# Nanobody variants against a DJ-1/PfpI domain protein

The target was a DJ-1/PfpI domain-containing protein from Bacillales.

Target sequence: MKKTAVLIYPQYSEYELSVALSILMQGEKPVITIGLNNLPIRGESGLTCLTDTTIDEVNLEEIDSLLLTGCMDILALEGKKEIFEFISRIESKATVIGSISSSPYLLANAGLLNGKKYTIGMTEENREKSGVFEKENYSEELVVQDGKLITARGRGFIRFGVCFGKALNLKFDENWYKE

Starting nanobody, numbered sequentially along the chain: QVQLQESGGGLVQAGGSLRLSCAASGRTFTNLVMGWYRQAPGKEREFVATISSGGYTLYADSVKGRFTISRDNAKNTVYLQMNSLKPEDTAVYYCAAFKYDQGSGWPRDPDAYDYWGQGTQVTVSS

Structure prediction before any mutation:
């Protein structure tokens, strides 16, 4: 079974991954964590991750899906062209891409939201200022799926994980995440 | 319903130091990202520094190495230690905050901040 890639970058939002990772485990879907380099990466809530591999070393033939989280300063990634190049390369291998909170900004900059409905944790004013979003395709829903792309607001992290697992046709008990 | 109150501004000679404080009041500040912005006469409000609830700090290039942001979560107070002050640091300094509840990664954008203080004047003389 091919792996779900989880791209990890400074100040990543740990809670946004929580339900998705739990569902991947229930579905016996292998996960590979990927960093920009081989240094430990501290999340916004203080969990430090030493990733399995890096964007330069990963074997893309092993990967069929991608998870992206928000982080405290998504604009710090804007100058790192290697991220956008990696996302573009993995897009052709991925059957499902999940992007929550501020991370759909990375998809937009990689050109992957063109013609696609999406949501993002970002104000309308900032979306317009950025110049990388299509105004008519923005949705206020917590989770939006358009083809293989799933975008979500951060507080929709439970519904996001469920949607991601269903898109991968995984077996899991979504009632586990209900109160 | 966050209220922010700055203090510590004043007149200082170039090369000197000041410490600004910003006290936050209200019921739900455990997830606040807090920061400092400044506005010189005739200029747009500019990002100075931000600190997350977990202690992650971010600085504008113009102040990096000279200014230090810190926070005391027990007092709901954020500080800006300003060292090696220059006349170009003269501005009204504003404390700002937002709740980190959607995974927003926009601490450098003033439009991301929901709460603002009234400002404190810092004047650096030659």
């Amino acid at each position: 079974m091919k792996k779900t890639a989880v791209l990890i970058y400074p100040q990543y939002s740990e809670y946004e991954l929580s339900v998705a990772l739990s569902i991947l485990m229930q579905g016996e879907k292998p996960v590979i964590t990927i960093g920009l380099n081989n240094l430990p990466i501290r999340g916004e809530s203080g969990l430090t991750c030493l990733t399995d591999t890096t964007i330069d070393e990963v074997n893309l033939e092993e990967i069929d899906s991608l998870l992206l989280t928000g982080c405290m300063d998504i604009l710090a990634l804007e100058g790192k062209k290697e991220i956008f190049e990696f996302i573009s390369r993995i897009e052709s291998k991925a059957t499902v891409i999940g992007s929550i909170s501020s991370s759909p900004y990375l998809l937009a900059n990689a050109g992957l939201l063109n013609g696609k409905k999406y949501t993002i944790g970002m104000t309308e004013e900032n979306r317009e200022k950025s110049g990388v979003f299509e105004k008519e395709n923005y949705s206020e829903e917590l989770v939006v799926q358009d083809g293989k792309l799933i975008t979500a607001r951060g507080r929709g992290f439970i519904r996001f994980g469920v949607c991601f697992g269903k898109a991968l046709n995984l077996k899991f008990d979504e009632n586990w995440y209900k109160e | 319903q966050v209220q922010l109150q700055e203090s510590g501004g004043g007149l200082v000679q170039a090369g000197g130091s000041l410490r600004l404080s910003c006290a936050a009041s209200g019921r739900t500040f455990t997830n606040l990202v807090m920061g400092w912005y400044r506005q010189a006469p005739g200029k747009e409000r500019e990002f100075v520094a931000t600190i997350s609830s977990g202690g992650y700090t971010l600085y504008a290039d113009s102040v990096k190495g000279r200014f230090t942001i810190s926070r005391d979560n027990a007092k709901n107070t954020v500080y800006l230690q300003m060292n090696s002050l220059k006349p170009e640091d003269t501005a009204v300094y504003y404390c700002a905050a937002f709740k980190y509840d959607q995974g927003s990664g926009w601490p450098r954008d003033p439009d991301a901040y929901d709460y603002w203080g009234q400002g404190t004047q810092v004047t650096v003389s030659s």

All structures and effects on binding described here are computed predictions, and none was measured.

## CDR3 beside target E44, M72 and D73

The first swap was the binder's P107Y, and predicted binding held. The proline had rested against target M72 and D73, while tyrosine kept only M72. Binder Y100 lost its packing on target M72, but new contacts, including a backbone hydrogen bond from binder G105 to target C71, may have compensated. The starting design remained the baseline.

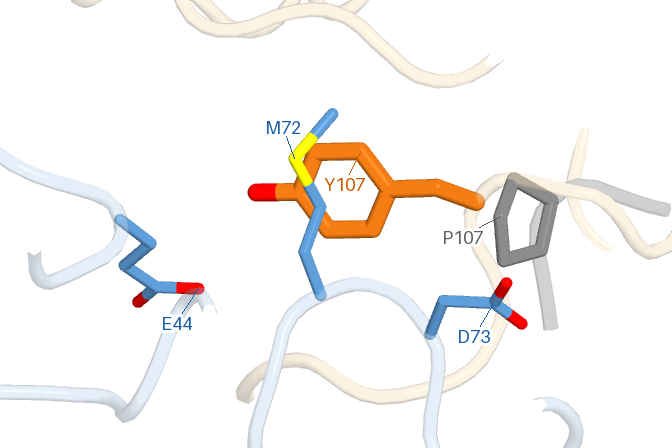
P107Y beside target E44, M72 and D73, with the old side chain gray, the new one orange and target residues blue. The close-ups each come from a single predicted structure, whose polar contacts are dashed; the text goes by what most predictions agree on, which may be fewer bonds.

Upon Y100R, the complex was predicted to form about as readily. Tyrosine had hydrogen-bonded to target E44 and lain against E44 and M72, whereas arginine found no lasting partner. Those contacts apparently contributed little, though the baseline kept its tyrosine.

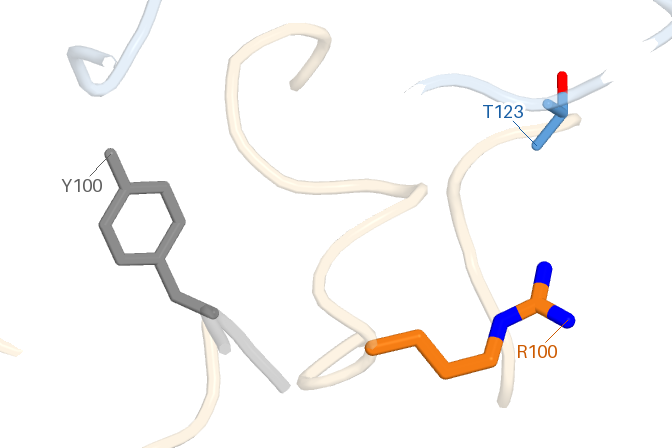
Y100R near target T123, with the old binder laid onto the new pose.

## CDR2 beside target Q11 and D73

The prediction placed Y56H below the baseline. Tyrosine had leaned on target Q11, and with histidine the binder could not be placed reliably. The smaller, more polar ring may have covered that patch less well.

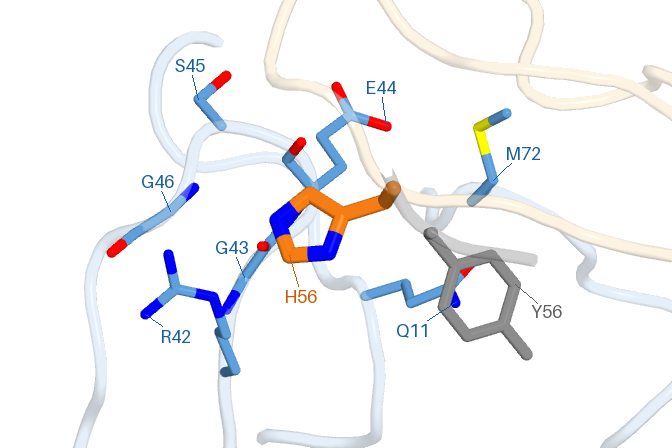
Y56H among target residues including Q11, E44 and M72.

The L58Y variant's modelled grip was looser than before. Leucine had sat against target D73, but the new complex had no dependable structure. A bulky aromatic ring was perhaps too large for the space.

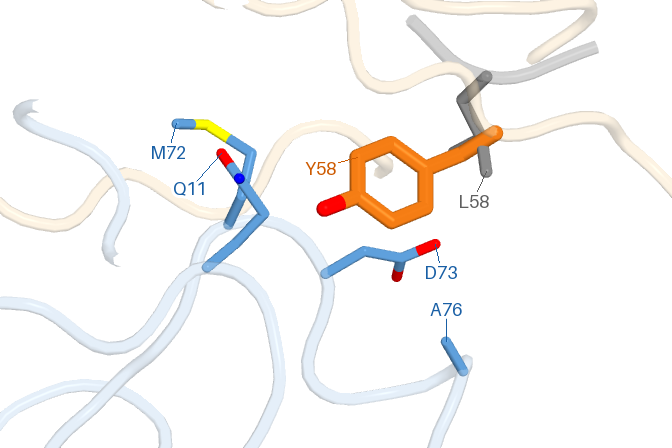
L58Y beside target Q11, M72, D73 and A76.

## Around the target's C71–D73 loop

Next came P107R, and predicted binding worsened. Proline's contacts with target M72 and D73 gave way to an uncertain pose. A positive charge near an aspartate might have seemed attractive, but a long, flexible side chain may have fitted this surface less well than a ring.

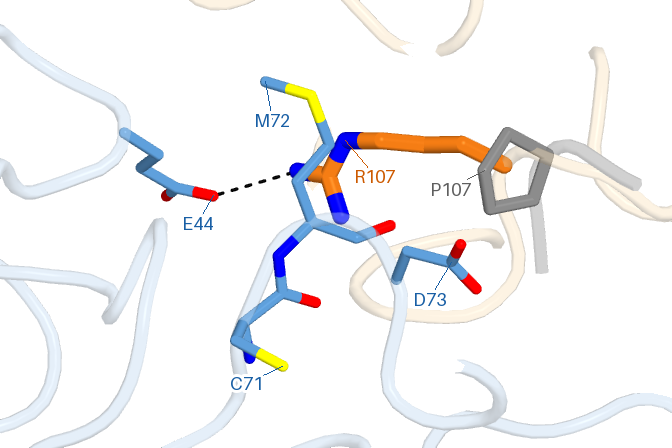
P107R beside target E44, C71, M72 and D73.

Upon G105T, the complex was expected to form less readily. Glycine had only grazed target C71, M72 and D73, and threonine left the binding geometry unresolved. Glycine can permit close approach or an unusual backbone turn, and a branched side chain could have hindered either.

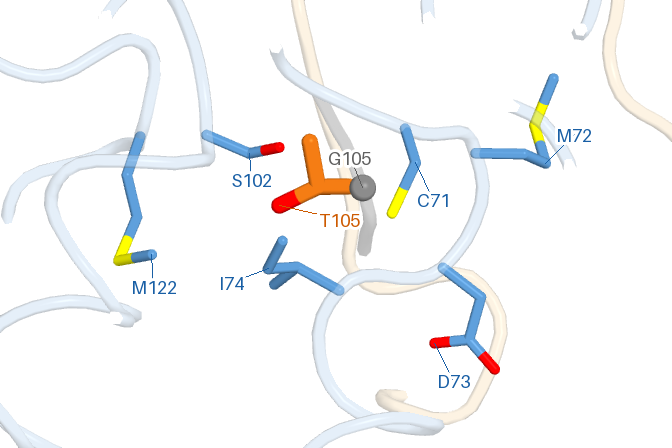
G105T among target residues including C71, M72 and D73.

The computed ranking put L58I above the baseline. Isoleucine lay against target D73 just as leucine had, so the contacts did not explain the gain. Its branch nearer the backbone may have suited the local strand. This swap was carried forward.

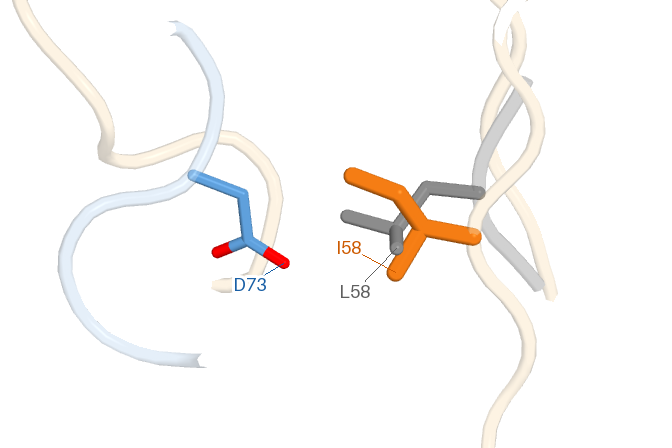
L58I beside target D73.

The P107K variant's predicted grip was far looser than that of the new baseline. Where proline had met target M72 and D73, lysine yielded no trustworthy arrangement. With tyrosine tolerated and arginine also unfavorable, the position appeared to accept rings more easily than flexible, positive side chains.

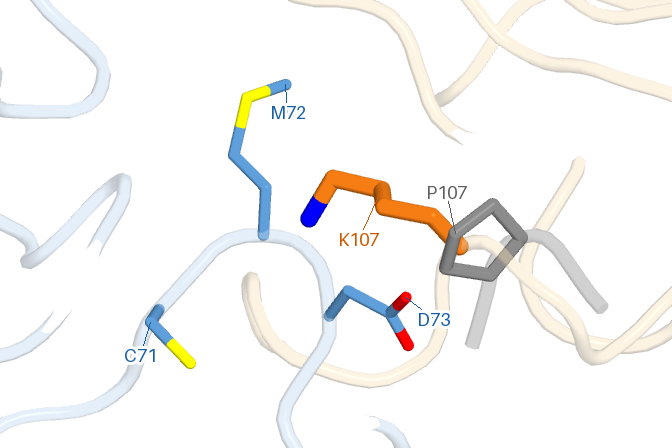
P107K beside target C71, M72 and D73.

## CDR3 and the target's acidic residues

For Y100F, predicted binding held. Phenylalanine still rested on target E44 but lost the hydrogen bond to it and the contact with target M72. As with arginine, this suggested that the hydrogen bond was dispensable. The swap was not retained.

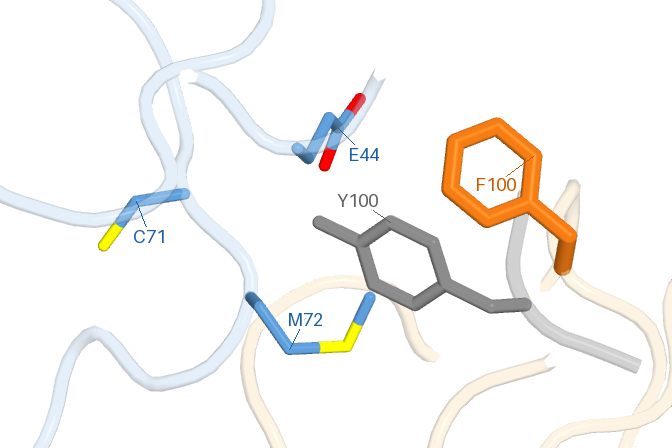
Y100F beside target E44, C71 and M72.

Upon D111G, the modelled complex formed about as readily. Aspartate had made a salt bridge with target K129 while sitting near the like charge of target E125, and glycine merely brushed target T123 and E125. Losing an attraction and a repulsion together may have balanced out. Binder R108 and D109 also gained packing on target L75 and N126, respectively, but the baseline stayed unchanged.

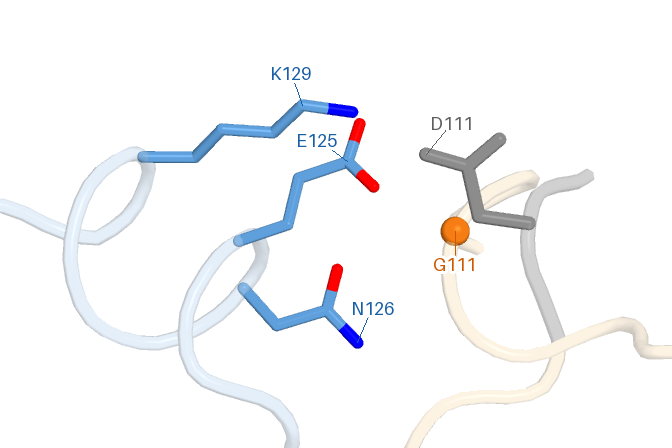
D111G beside target E125, N126 and K129.

The prediction ranked R108H below the baseline. Arginine had lain against target D73 and formed a salt bridge with it, while the shorter, mostly neutral histidine met target L75 instead. Binder W106 also lost its hydrogen bond to the target G121 backbone, and binder P107 lost its contact with target D73. The salt bridge probably helped position this stretch of CDR3.

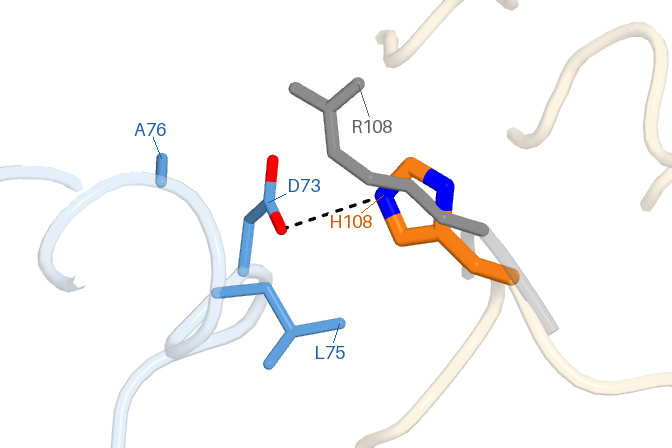
R108H beside target D73, L75 and A76.

## The surface around target E44 and S101

The Q102G variant's predicted grip was tighter than before. Glutamine had contacted target R155 and made a backbone hydrogen bond to target S101, whereas glycine only skimmed the surface. Its binder neighbor G103, however, gained backbone hydrogen bonds to target E44 and to the backbones of target C71 and S102. Removing the side chain seemingly let the loop settle closer. The swap joined L58I in the baseline.

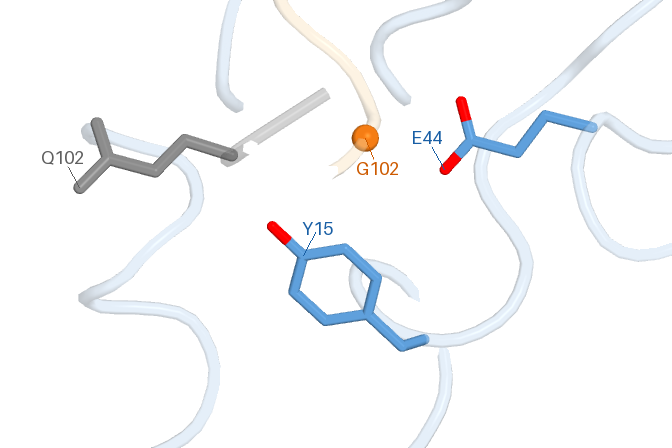
Q102G near target Y15 and E44, with the old binder laid onto the new pose.

With G103S, predicted binding worsened. The glycine backbone had bonded to target E44, C71, S101 and S102, and serine kept only the link to S101. Binder V33 and Y100 also lost interactions with target M72, and binder S104 lost its bond to target S101. Even a small side chain apparently disturbed the loop's fit.

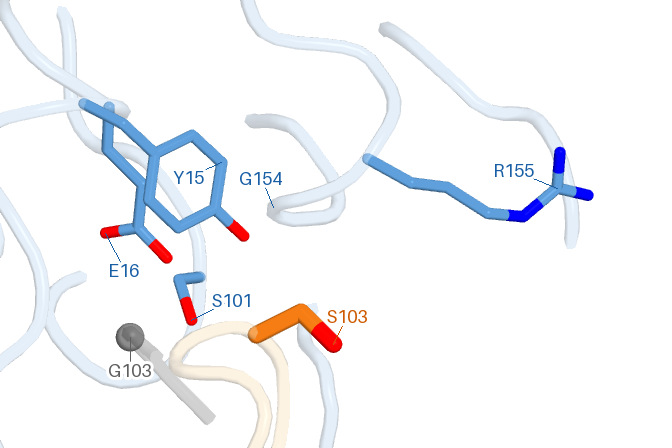
G103S near target Y15, E16, S101 and R155, with the old binder laid onto the new pose.

Upon G54T in CDR2, the complex was predicted to form more readily. Glycine had made no persistent contact, and threonine only just reached target E44. Farther away, binder D109 gained a salt bridge with target K129. The benefit may therefore have been indirect, since the local contact explained little. The baseline now carried L58I/Q102G/G54T.

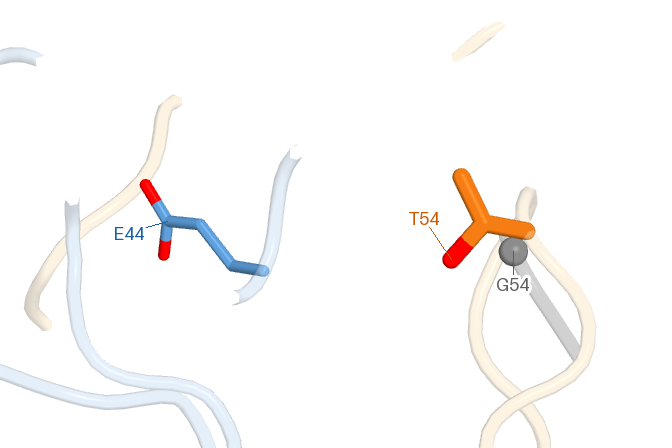
G54T beside target E44.

## CDR3 along target D73, G121 and S101

The computed ranking put R108Y far below the baseline. Tyrosine hydrogen-bonded to target D73 and rested on D73 and L75, but it could not replace arginine's salt bridge. Binder P107 gained contact with target M72, while binder S104 lost interactions with target S101, S102 and G121. As with histidine, new packing did not appear to offset the missing charge and the disturbance along the loop.

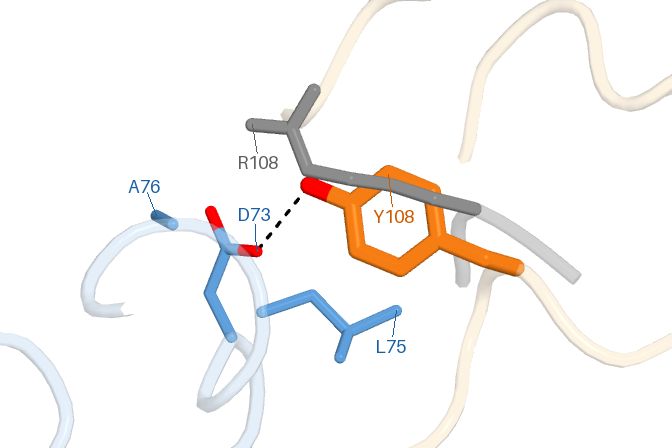
R108Y beside target D73, L75 and A76.

The S104G variant's modelled grip was looser than before. Serine had nestled against target S102 and G121, hydrogen-bonding to the G121 backbone and, through its own backbone, to target S101. Glycine exchanged all this for a backbone bond with target C71. The small hydroxyl side chain probably helped anchor the loop.

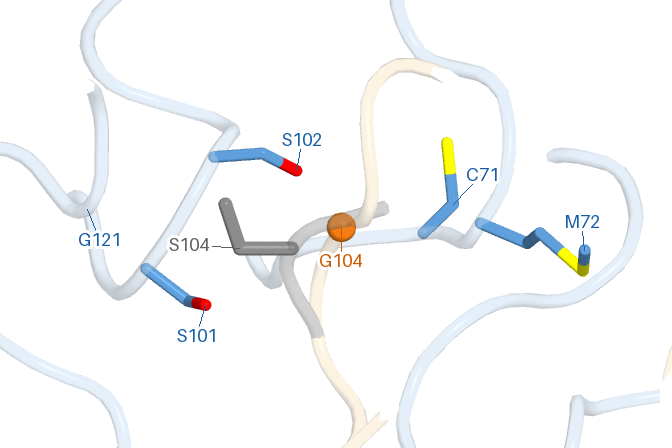
S104G among target residues including C71, S101, S102 and G121.

G103S was then tried on the baseline containing T54, and predicted binding worsened greatly. Glycine's backbone bonds disappeared, leaving serine in faint contact with target Y15, E16 and S101. Binder Y100 again lost its bond to the target M72 backbone. Both backgrounds thus suggested that there was little room for a side chain here.

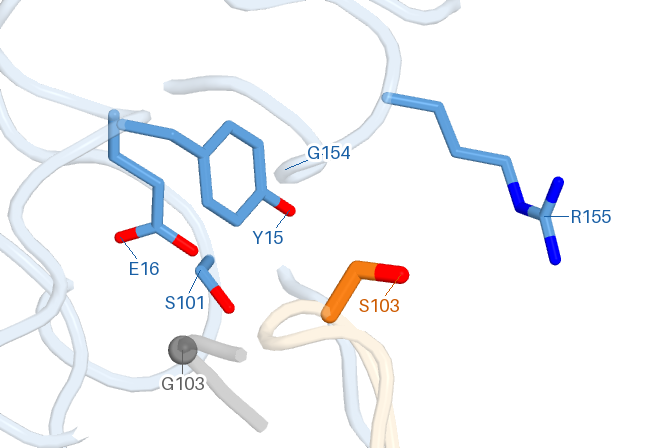
G103S near target Y15, E16, S101 and G154, with the old binder laid onto the new pose.

Upon G102K, the complex was expected to form far less readily. Lysine, like glycine, made only glancing contact with target Y15, E16 and S101. The losses fell on its neighbors: binder G103 gave up backbone bonds to target E44 and S102, and binder S104 its bond to target S101. Since glutamine had also ranked below glycine, a long side chain here likely kept the loop from seating.

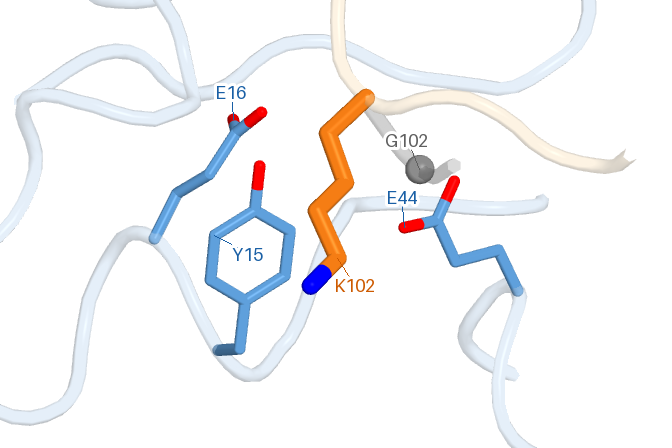
G102K beside target Y15, E16 and E44.

## The whole interface

The best design carried G54T/L58I/Q102G. It ranked far above the start in predicted binding, and its interface was modelled with confidence.

Final sequence: QVQLQESGGGLVQAGGSLRLSCAASGRTFTNLVMGWYRQAPGKEREFVATISSTGYTIYADSVKGRFTISRDNAKNTVYLQMNSLKPEDTAVYYCAAFKYDGGSGWPRDPDAYDYWGQGTQVTVSS

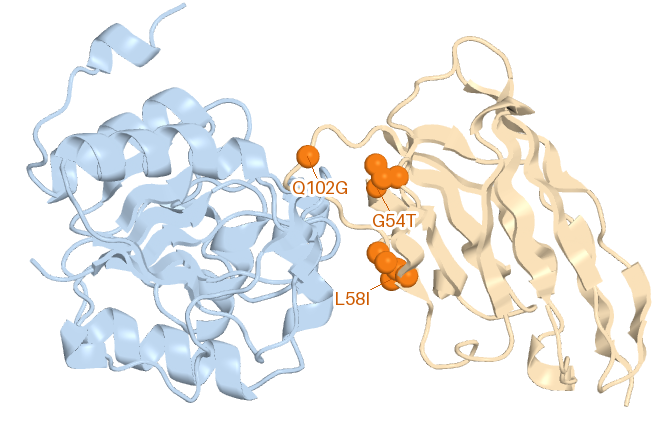
The final complex, with the target pale blue, the binder pale orange and the side chains that differ from the start as orange spheres.

The predictions favored a CDR3 that brought its backbone close to target E44, C71, S101 and S102. This called for glycine at binder positions 102 and 103, and serine at 104 to bond with target G121. Glycine was also preferred at binder 105, a ring at 107, and arginine at 108 to pair with target D73. Binder W106 lay against target I74, L75, Y105 and M122, and binder D109 engaged target N126 and K129, although neither binder position was varied.

In CDR2, the predictions favored threonine at 54, tyrosine at 56 against target Q11, and isoleucine at 58 against target D73. Binder positions 100 and 111 tolerated the swaps tried. The changes to avoid were added bulk at 102, 103 or 105, loss of the serine at 104, flexible positive side chains at 107, aromatic replacements at 58 or 108, and histidine at 56.